Nanobody variants against a bacterial protein-tyrosine kinase

The target is a bacterial non-specific protein-tyrosine kinase, or possibly one domain of it: MKNTSQDFKGIIKNAKLEGWVSPVYDESRPVRINLEEAAGNRCVGITGLVQEVEHYKILRNHIMLVSEKRNMNTIMITSALPGEGKTVTAINLAFTFAKEFNHTVLLVDCDFYQQKIHKLLGYESEVGLGDAFKGDRSLKDIIVWPGVEKLTIISGGRTIPNSAELLGSPHMQELVSGMKARYPERFVLFDLPPVLTSADAIAFAPWVDAVLMVVQAGKTPFQDIKRALEVIPQEKFIGFVLNQHTVKRKPYYGI

The starting binder is a nanobody (VHH) of 123 residues: ELQLVESGGGLVQAGGSLTVSCAASGFTISDYVMGWSRQAPGKERELVAMITPVGSAVYADTVEGRFTISRDNAKNTLYLQMNSLKPEDTAMYYCVALNGPRLGGSGSDEDYWGQGTQVTVSG

A model of the two together, with the target as the first chain:
């Protein structure tokens, strides 16, 4: 009479959710997102109840169409300049991607100076990608589950000097390849510093399939967008994300 | 094999409107960053608008709010709608595919350009 809980062990062998809901990520350290702080930082994808979420869902669908057509699942998110909202955009895309039934998402903080992802979500994290690079930790040890189905996060750890050399190294390529290869239905979203103020994104770009550039609508000088595009591998560039976009003179459905 | 053919240029009065188009063959325009570049007499080429695979568009400050880039994927055609035209907009307008359509599979930072269509704004 005591073994009734054993009936579900065979069912829980992930027969329901093939490949993505790996026990490894469900067994990672759970963290609790501070929902009030996240909302205050405009991390609106968590609730799924606001108008801004619909814009991210439309963008997700377009990114997924391009990604499926090109067989891409690793995406670098960057911007031309600081202050364009790239980290909030990366977070909201990750939450929105996690709502899609056929895919899982890993969000990776590659801004080793700021490490803003966990801060914007209001949880503490003492380990991150730099710790896995140095060999002190495995990927399993640095991946956290924030209580959102199909989403895992790497963010935290200490500031890393010489981050461009780390991000451009063959060892980083191996780490990215490992993230990419483990689950074929997985998207990996990497948050990188701005292209024009750091070498990090340029150094990292060879290891990803696609690049998205966040642009603050109506504010980012076009010349700076052009300069940023000139240094990114153009075959990998798939689009802009227009942050804080408002309909001014062009309907966003004018395609 | 690859071809970009612009059309729709002409003479227009200041304050008027004009749409130029670019028919593409040999590749699918929605797979690439497509743009419009212009060259006024005695000036360097200037990229004025881009549209990306995901459908987002950005514009040079000199044309933002007046010009609209769009595409029709069924016709494989790129458009530039130009409103509130100024004499400074007088230029040869080129359709451009940024670093995309290469035969042989090798990556390249070469852009592919059409022949251009003349837009002249009198005023």
């Amino acid at each position: 009479m005591k073994n009734t809980s054993q009936d579900f062990k065979g069912i829980i062998k992930n027969a329901k959710l093939e490949g993505w809901v790996s026990p490894v990520y469900d067994e990672s350290r759970p963290v609790r997102i501070n929902l009030e702080e996240a909302a205050g930082n405009r991390c609106v994808g968590i609730t799924g109840l606001v108008q801004e979420v619909e814009h991210y869902k439309i963008l997700r669908n377009h990114i997924m169409l391009v990604s499926e057509k090109r067989n891409m699942n690793t995406i670098m998110i960057t911007s031309a300049l600081p202050g364009e909202g790239k980290t909030v955009t990366a977070i909201n895309l990750a939450f929105t991607f996690a709502k899609e039934f056929n895919h899982t998402v890993l969000l990776v903080d590659c801004d080793f100076y700021q490490q803003k992802i966990h801060k914007l979500l209001g949880y503490e994290s003492e380990v991150g990608l730099g710790d896995a690079f140095k060999g002190d930790r495995s990927l399993k040890d640095i991946i956290v589950w924030p209580g959102v189905e199909k989403l895992t996060i790497i963010s935290g750890g200490r500031t890393i000097p010489n981050s461009a050399e780390l991000l451009g190294s063959p060892h980083m390529q191996e780490l990215v390849s490992g993230m990419k290869a483990r689950y074929p239905e997985r998207f990996v979203l990497f948050d990188l510093p701005p292209v024009l103020t750091s070498a990090d994104a340029i150094a990292f770009a060879p290891w990803v399939d696609a690049v998205l550039m966040v642009v603050q609508a109506g504010k980012t000088p076009f010349q700076d967008i052009k300069r940023a595009l000139e240094v990114i591998p153009q075959e990998k560039f798939i689009g802009f994300v227009l942050n804080q976009h408002t309909v001014k003179r062009k309907p966003y459905y004018g395609i | 094999e690859l071809q970009l053919v612009e059309s729709g240029g002409g003479l227009v009065q200041a304050g008027g409107s004009l749409t130029v188009s670019c028919a593409a063959s040999g590749f699918t325009i929605s797979d690439y960053v497509m743009g419009w570049s212009r060259q006024a007499p005695g000036k360097e080429r200037e990229l004025v608008a881009m549209i990306t695979p995901v459908g987002s568009a950005v514009y040079a400050d000199t044309v933002e709010g007046r010009f609209t880039i769009s595409r029709d994927n069924a016709k494989n055609t790129l458009y530039l709608q130009m409103n509130s035209l100024k004499p400074e907009d007088t230029a040869m307008y080129y359709c451009v595919a940024l670093n995309g359509p290469r035969l042989g599979g090798s990556g390249s930072d070469e852009d592919y350009w059409g022949q251009g269509t003349q837009v002249t704004v009198s005023g």

The site is largely hydrophobic. It centres on the target's strand residues Gly239 and Phe240 and the preceding loop residues Phe237 and Ile238. Target helices add Phe222, Ile225, Lys226 and Leu229 from one stretch, and His62, Ile63, Val66 and Arg70 from another. The starting binder covers this surface mostly with CDR2, helped by CDR1, framework residues Leu47 and Ala60, and Asn99 of CDR3.

Numbering is sequential along each chain and follows no antibody scheme. All structures and binding changes here are computed, and none is confirmed by measurement. Each trial is compared with the baseline, the best design up to that point.

The S56Q variant's affinity for the target is estimated to be far lower than that of the starting design. In CDR2, Ser56 hydrogen-bonds to the backbone of target Phe240 and rests against that residue. The glutamine variant cannot be placed reliably, so its contacts are unknown. A plausible reading is that a short hydroxyl side chain suits this close approach to the strand and a longer amide does not. Serine stays.

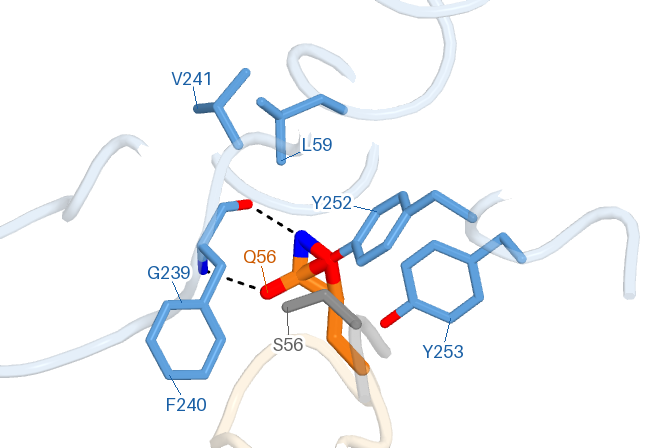
S56Q is shown near target Gly239, Phe240 and Val241, with the old side chain gray, the new one orange and target residues blue. In every panel, a dashed line is a polar contact in that particular model; the text goes by what most predictions agree on, which may be fewer bonds.

In this binder, V54N is predicted to reduce binding sharply. Val54 of CDR2 lies against target His62, Ile63, Ile238 and Gly239, and its backbone hydrogen-bonds to His62 and to the backbone of Ile238. No dependable complex emerges with asparagine. Burying a polar amide among these mostly nonpolar neighbours probably costs more than it returns, and the mutation is dropped.

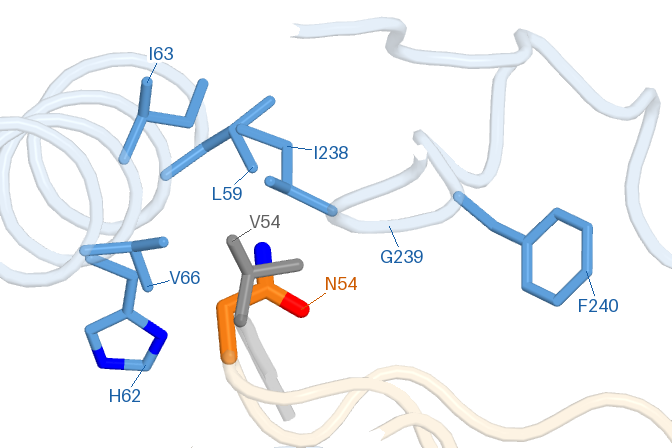
V54N is laid onto the baseline's pose beside target His62, Ile63, Val66 and Ile238.

For D31K + L98V, predicted affinity is greatly diminished versus the baseline. Asp31 of CDR1 forms a salt bridge with target Lys69 and a backbone hydrogen bond to Arg70, while Leu98 of CDR3 only grazes target Gln234. How the variant would sit is uncertain. Placing lysine beside two basic residues may cause repulsion, but neither mutation is tested alone, so the loss belongs to the pair. Neither is kept.

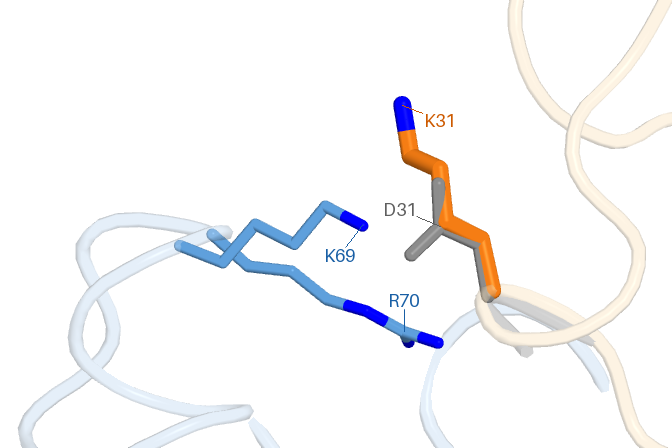
D31K is superimposed on the baseline's pose next to target Lys69 and Arg70.

The modelled interaction made by the Y59V variant gains strength over the baseline. Binder position 59, in CDR2, has only marginal contact with target Phe222, whether it holds tyrosine or the smaller valine. Its neighbour Val58 loses a contact with target Ile225. These contacts do not explain the gain. Y59V is carried forward.

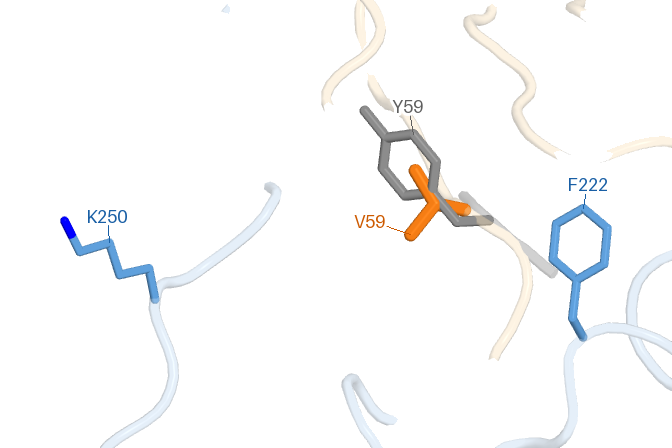
Y59V is shown with target Phe222 and Lys250.

With V54L + D109K, the binder's computed affinity for the target rises. Leu54 keeps the packing against target His62, Ile63 and Ile238, along with the main-chain hydrogen bond to Ile238. Compared with valine in the current baseline, it trades contact with target Val66 for Gly239 and loses the hydrogen bond to His62. Binder Pro53 also comes to rest on target Arg70. Position 109 in CDR3 has no persistent target contact before or after. Leucine may fill the hydrophobic patch better, although its effect cannot be separated from that of the charge reversal. Both mutations join the baseline.

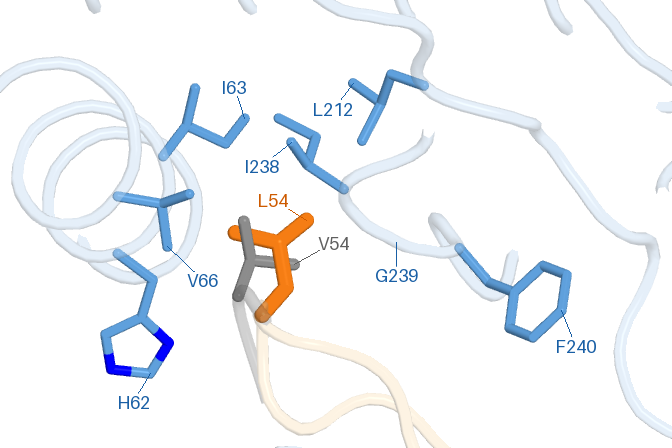
V54L is shown among target His62, Ile63, Val66, Ile238 and Gly239.

The S56N variant's affinity is estimated to be lower than that of the baseline. Like serine, Asn56 hydrogen-bonds to the backbone of target Phe240 and packs against it, so the contacts offer no clear cause. The larger amide may simply fit less comfortably beside the strand. The baseline is unchanged.

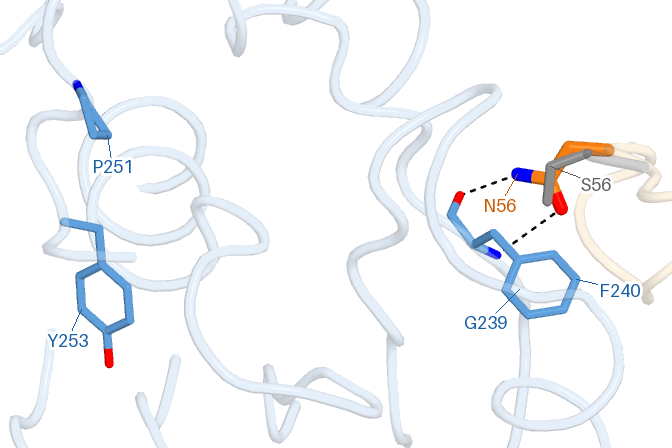
S56N is shown beside target Gly239, Phe240, Pro251 and Tyr253.

In this binder, G55Y is expected to reduce binding. Neither glycine nor tyrosine at this CDR2 position holds a steady contact with the target, and the variant loses the contact between binder Pro53 and target Arg70. Glycine allows backbone angles that other residues disfavor, so it may help shape the loop between Leu54 and Ser56. Gly55 remains.

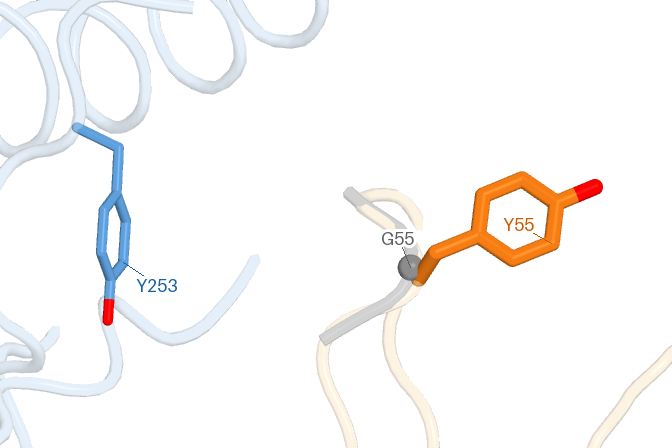
G55Y is shown with target Tyr253.

For M50D, computed affinity is severely diminished versus the baseline. Met50 of CDR2 lies against target Phe222 and Leu229, a nonpolar surface well suited to its flexible, hydrophobic side chain. The aspartate variant yields no trustworthy bound arrangement. A short, charged side chain would probably give up that packing and be costly to strip of water. Methionine stays.

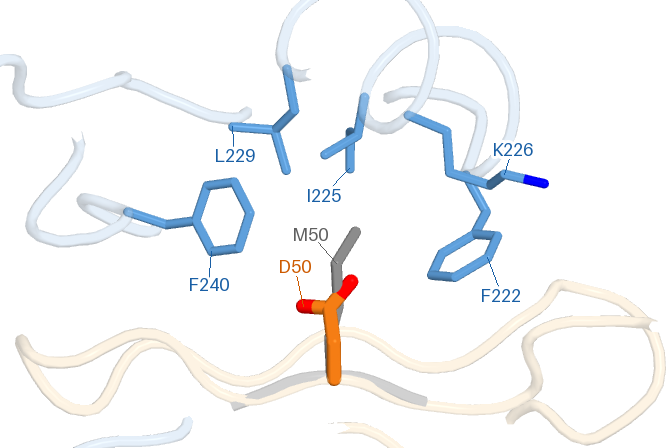
M50D is laid onto the baseline's pose near target Phe222, Lys226, Leu229 and Phe240.

The predicted interaction made by the V58L variant loses strength against the baseline. Val58 of CDR2 contacts target Phe222 and Phe240. Leucine keeps both and reaches Ile225 and Leu242 as well, while binder Met50 gains contact with Phe240. Broader contact need not mean a better fit: the longer side chain may crowd a space that valine already suits. The mutation is not kept.

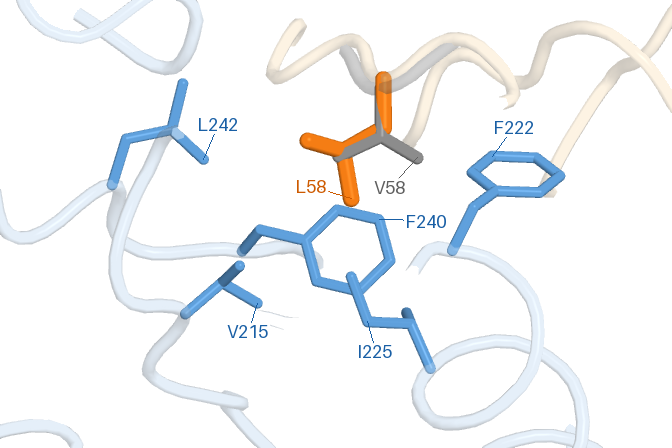
V58L is shown among target Phe222, Ile225, Phe240 and Leu242.

When the binder is modified through T52A, its predicted affinity rises. Thr52 of CDR2 touches target Phe237, Gly239 and Phe240, and alanine retains the last two. Elsewhere, binder Val33 gains target Leu229, and binder Pro53 loses target Arg70. Binder Asp31 exchanges its Lys69 salt bridge and its backbone hydrogen bond to Arg70 for a salt bridge with Arg70. A smaller side chain with no hydroxyl to bury may let the loop settle better against the strand. T52A enters the baseline.

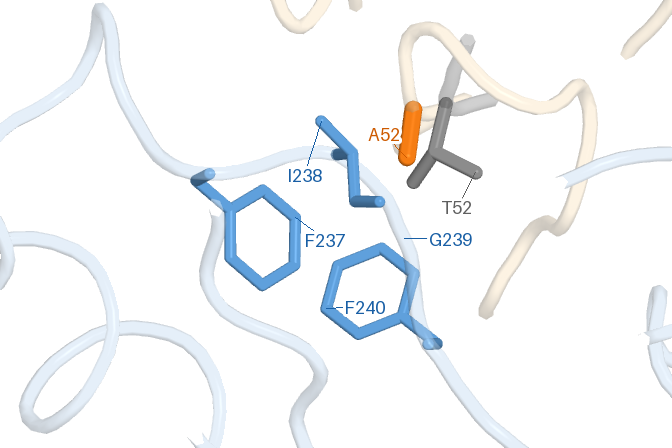
T52A is shown against target Phe237, Ile238, Gly239 and Phe240.

The S30A variant's affinity is estimated to be close to that of the baseline. Serine and alanine at this CDR1 position both just brush target Arg70, which suggests that the hydroxyl contributes little at the edge of the interface. The baseline keeps Ser30.

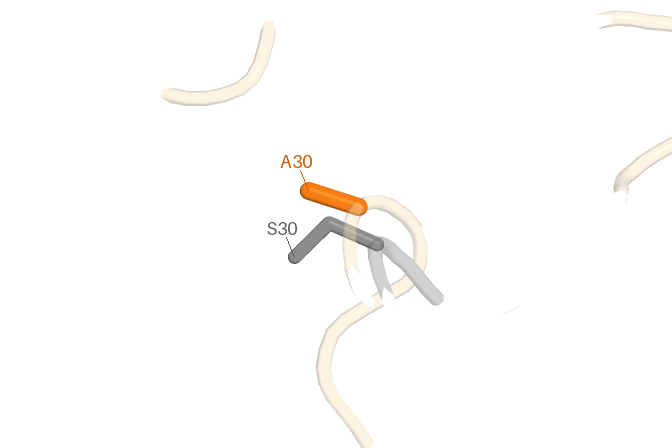
S30A is shown with no target residue near enough to be drawn.

In this binder, L54I + S56F is predicted to reduce binding heavily. In the baseline, Leu54 contacts target His62, Ile63, Val66, Ile238 and Gly239, while Ser56 bonds to the Phe240 backbone and lies against Phe240 and Tyr253. The variant has no well-defined placement. Isoleucine branches nearer the backbone than leucine, and phenylalanine replaces a hydrogen-bonding hydroxyl with a large ring. The earlier results at position 56 make the ring a likely contributor, but this trial does not isolate it. Both mutations are dropped.

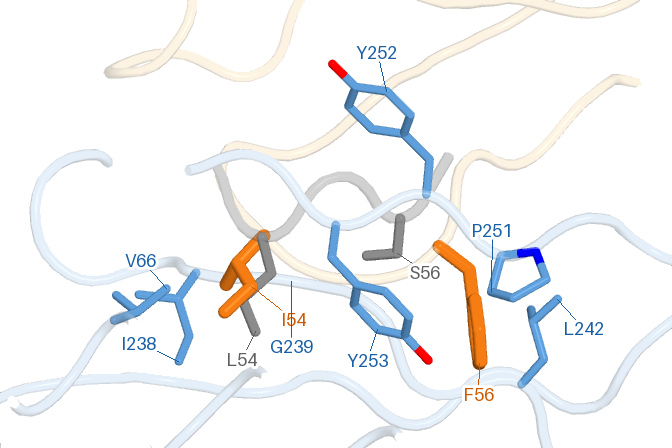
L54I + S56F is shown with target Val66, Ile238, Gly239, Leu242 and Tyr253.

For A57Y + V59W, modelled affinity is diminished versus the baseline. Both CDR2 positions start with only glancing contacts, Ala57 with target Phe240, Leu242 and Gly254, and Val59 with target Phe222. In the variant, both new rings lean on target Tyr252, and Tyr57 hydrogen-bonds to the backbone of target Pro251. Binder Gly55 also gains a main-chain hydrogen bond with target Gly254. These added contacts leave the loss unexplained, though holding the target's C-terminal tail in place could carry a cost. Neither mutation is kept.

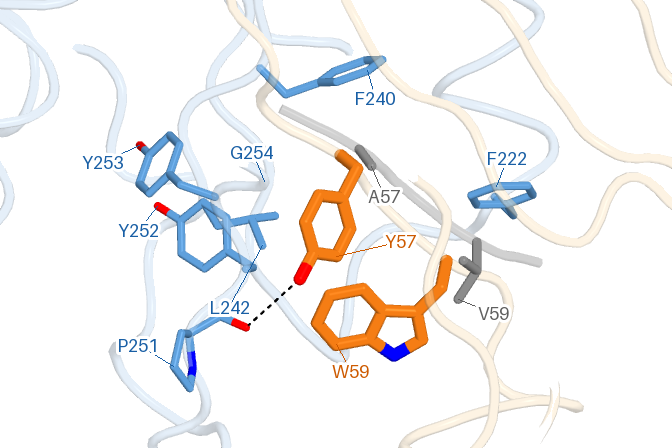
A57Y + V59W is shown with target Phe222, Phe240 and Pro251 through Gly254.

The computed interaction made by the S56K variant loses strength against the baseline. Lys56 still lies against target Phe240 but lacks serine's hydrogen bond to its backbone and the contact with target Tyr253. The missing bond may matter, yet asparagine keeps it and also ranks below serine. The position therefore seems to favor small size and hydrogen bonding together. Ser56 stays.

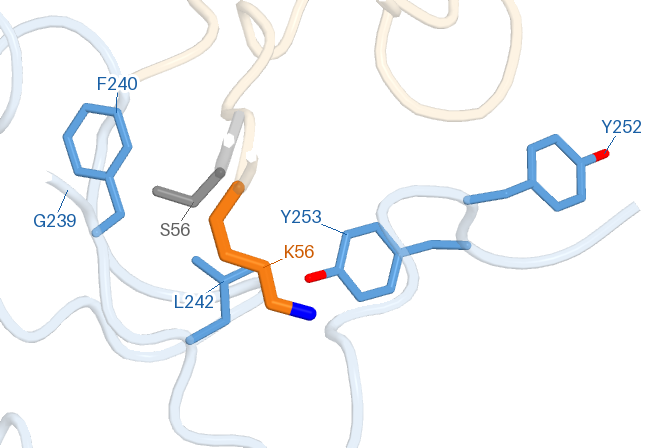
S56K is shown near target Gly239, Phe240, Leu242 and Tyr253.

With A57Y alone, the binder's predicted affinity holds about steady. Tyr57 only skims target Phe240, Leu242 and Tyr252, and the Pro251 hydrogen bond seen in the double mutant is absent. Since tyrosine is tolerated here, the loss with A57Y + V59W probably comes from Trp59 or from the two rings in combination. A cost of bulk at position 59 would also fit the result for Y59V. The baseline keeps Ala57.

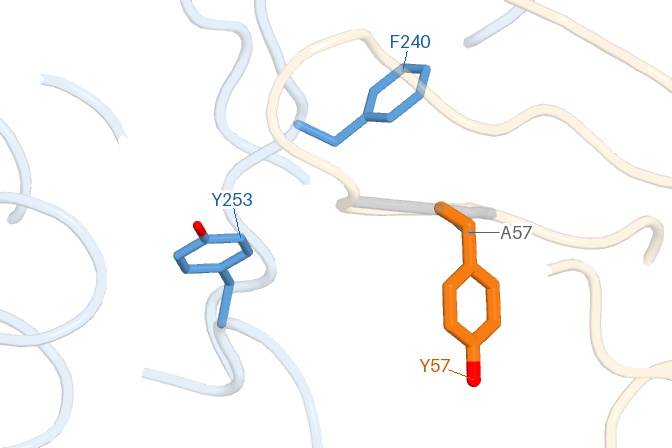
A57Y is shown with target Phe240 and Tyr253.

The A52Y + L54Y variant's affinity is estimated to be far lower than that of the baseline. Binder Ala52 sits directly on target Gly239 and Phe240, and Leu54 fits between the target's His62 helix and Ile238, with which it shares a backbone hydrogen bond. No reliable complex is obtained with the tyrosines. Two large rings probably keep CDR2 from seating, though their separate effects are unknown. Neither is carried forward.

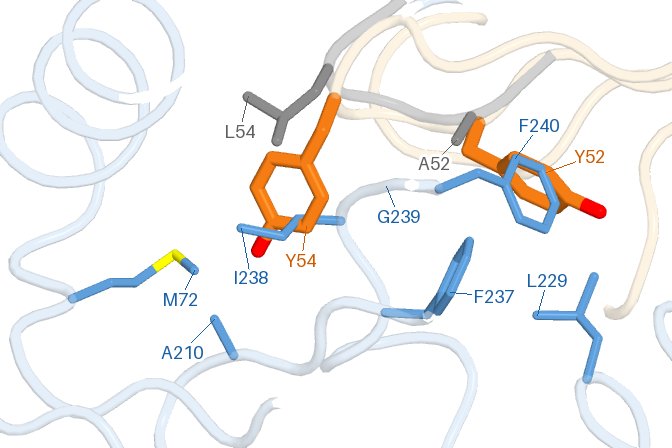
A52Y + L54Y is laid onto the baseline's pose near target Leu229, Phe237, Ile238, Gly239 and Phe240.

The best design of the series carries T52A + V54L + Y59V + D109K and is predicted, with a confidently modelled interface, to bind far better than the start: ELQLVESGGGLVQAGGSLTVSCAASGFTISDYVMGWSRQAPGKERELVAMIAPLGSAVVADTVEGRFTISRDNAKNTLYLQMNSLKPEDTAMYYCVALNGPRLGGSGSKEDYWGQGTQVTVSG

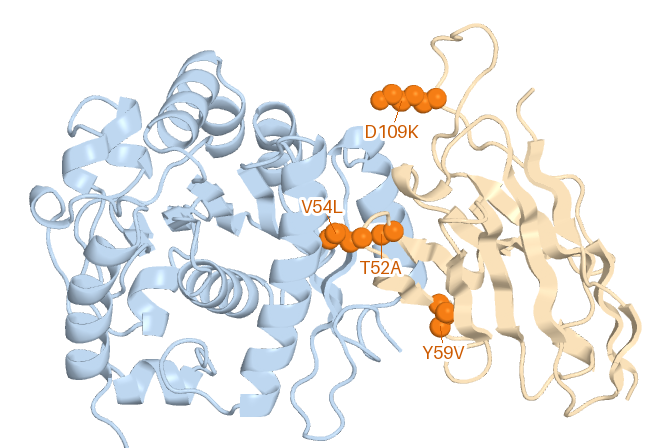
The whole final complex is shown with the target pale blue, the binder pale orange and the side chains that differ from the start as orange spheres.

The predictions favor a binder whose CDR2 fits closely against target Ile238 through Phe240, held by hydrogen bonds from the backbone at binder position 54 and from Ser56. They favor a small residue such as alanine at 52, glycine at 55 and an aliphatic side chain at 54, where leucine ranks best but is introduced only together with D109K. Binder Met50 and Val58, supported by Val33, Leu47 and Ala60, supply nonpolar cover for the surface around target Phe222, Leu229 and Phe240. At the rim, the binder's acidic Asp31 complements target Arg70.

The predictions disfavor a charged aspartate at binder position 50, a polar amide at 54, every tested replacement of Ser56, the longer leucine at 58 and aromatic bulk at 59. Paired mutations also caution against lysine at 31 and large rings at 52 and 54, while positions 30 and 57 tolerate the single changes tried. Overall, the models favor compact side chains matched to this surface over larger ones that merely touch more of it.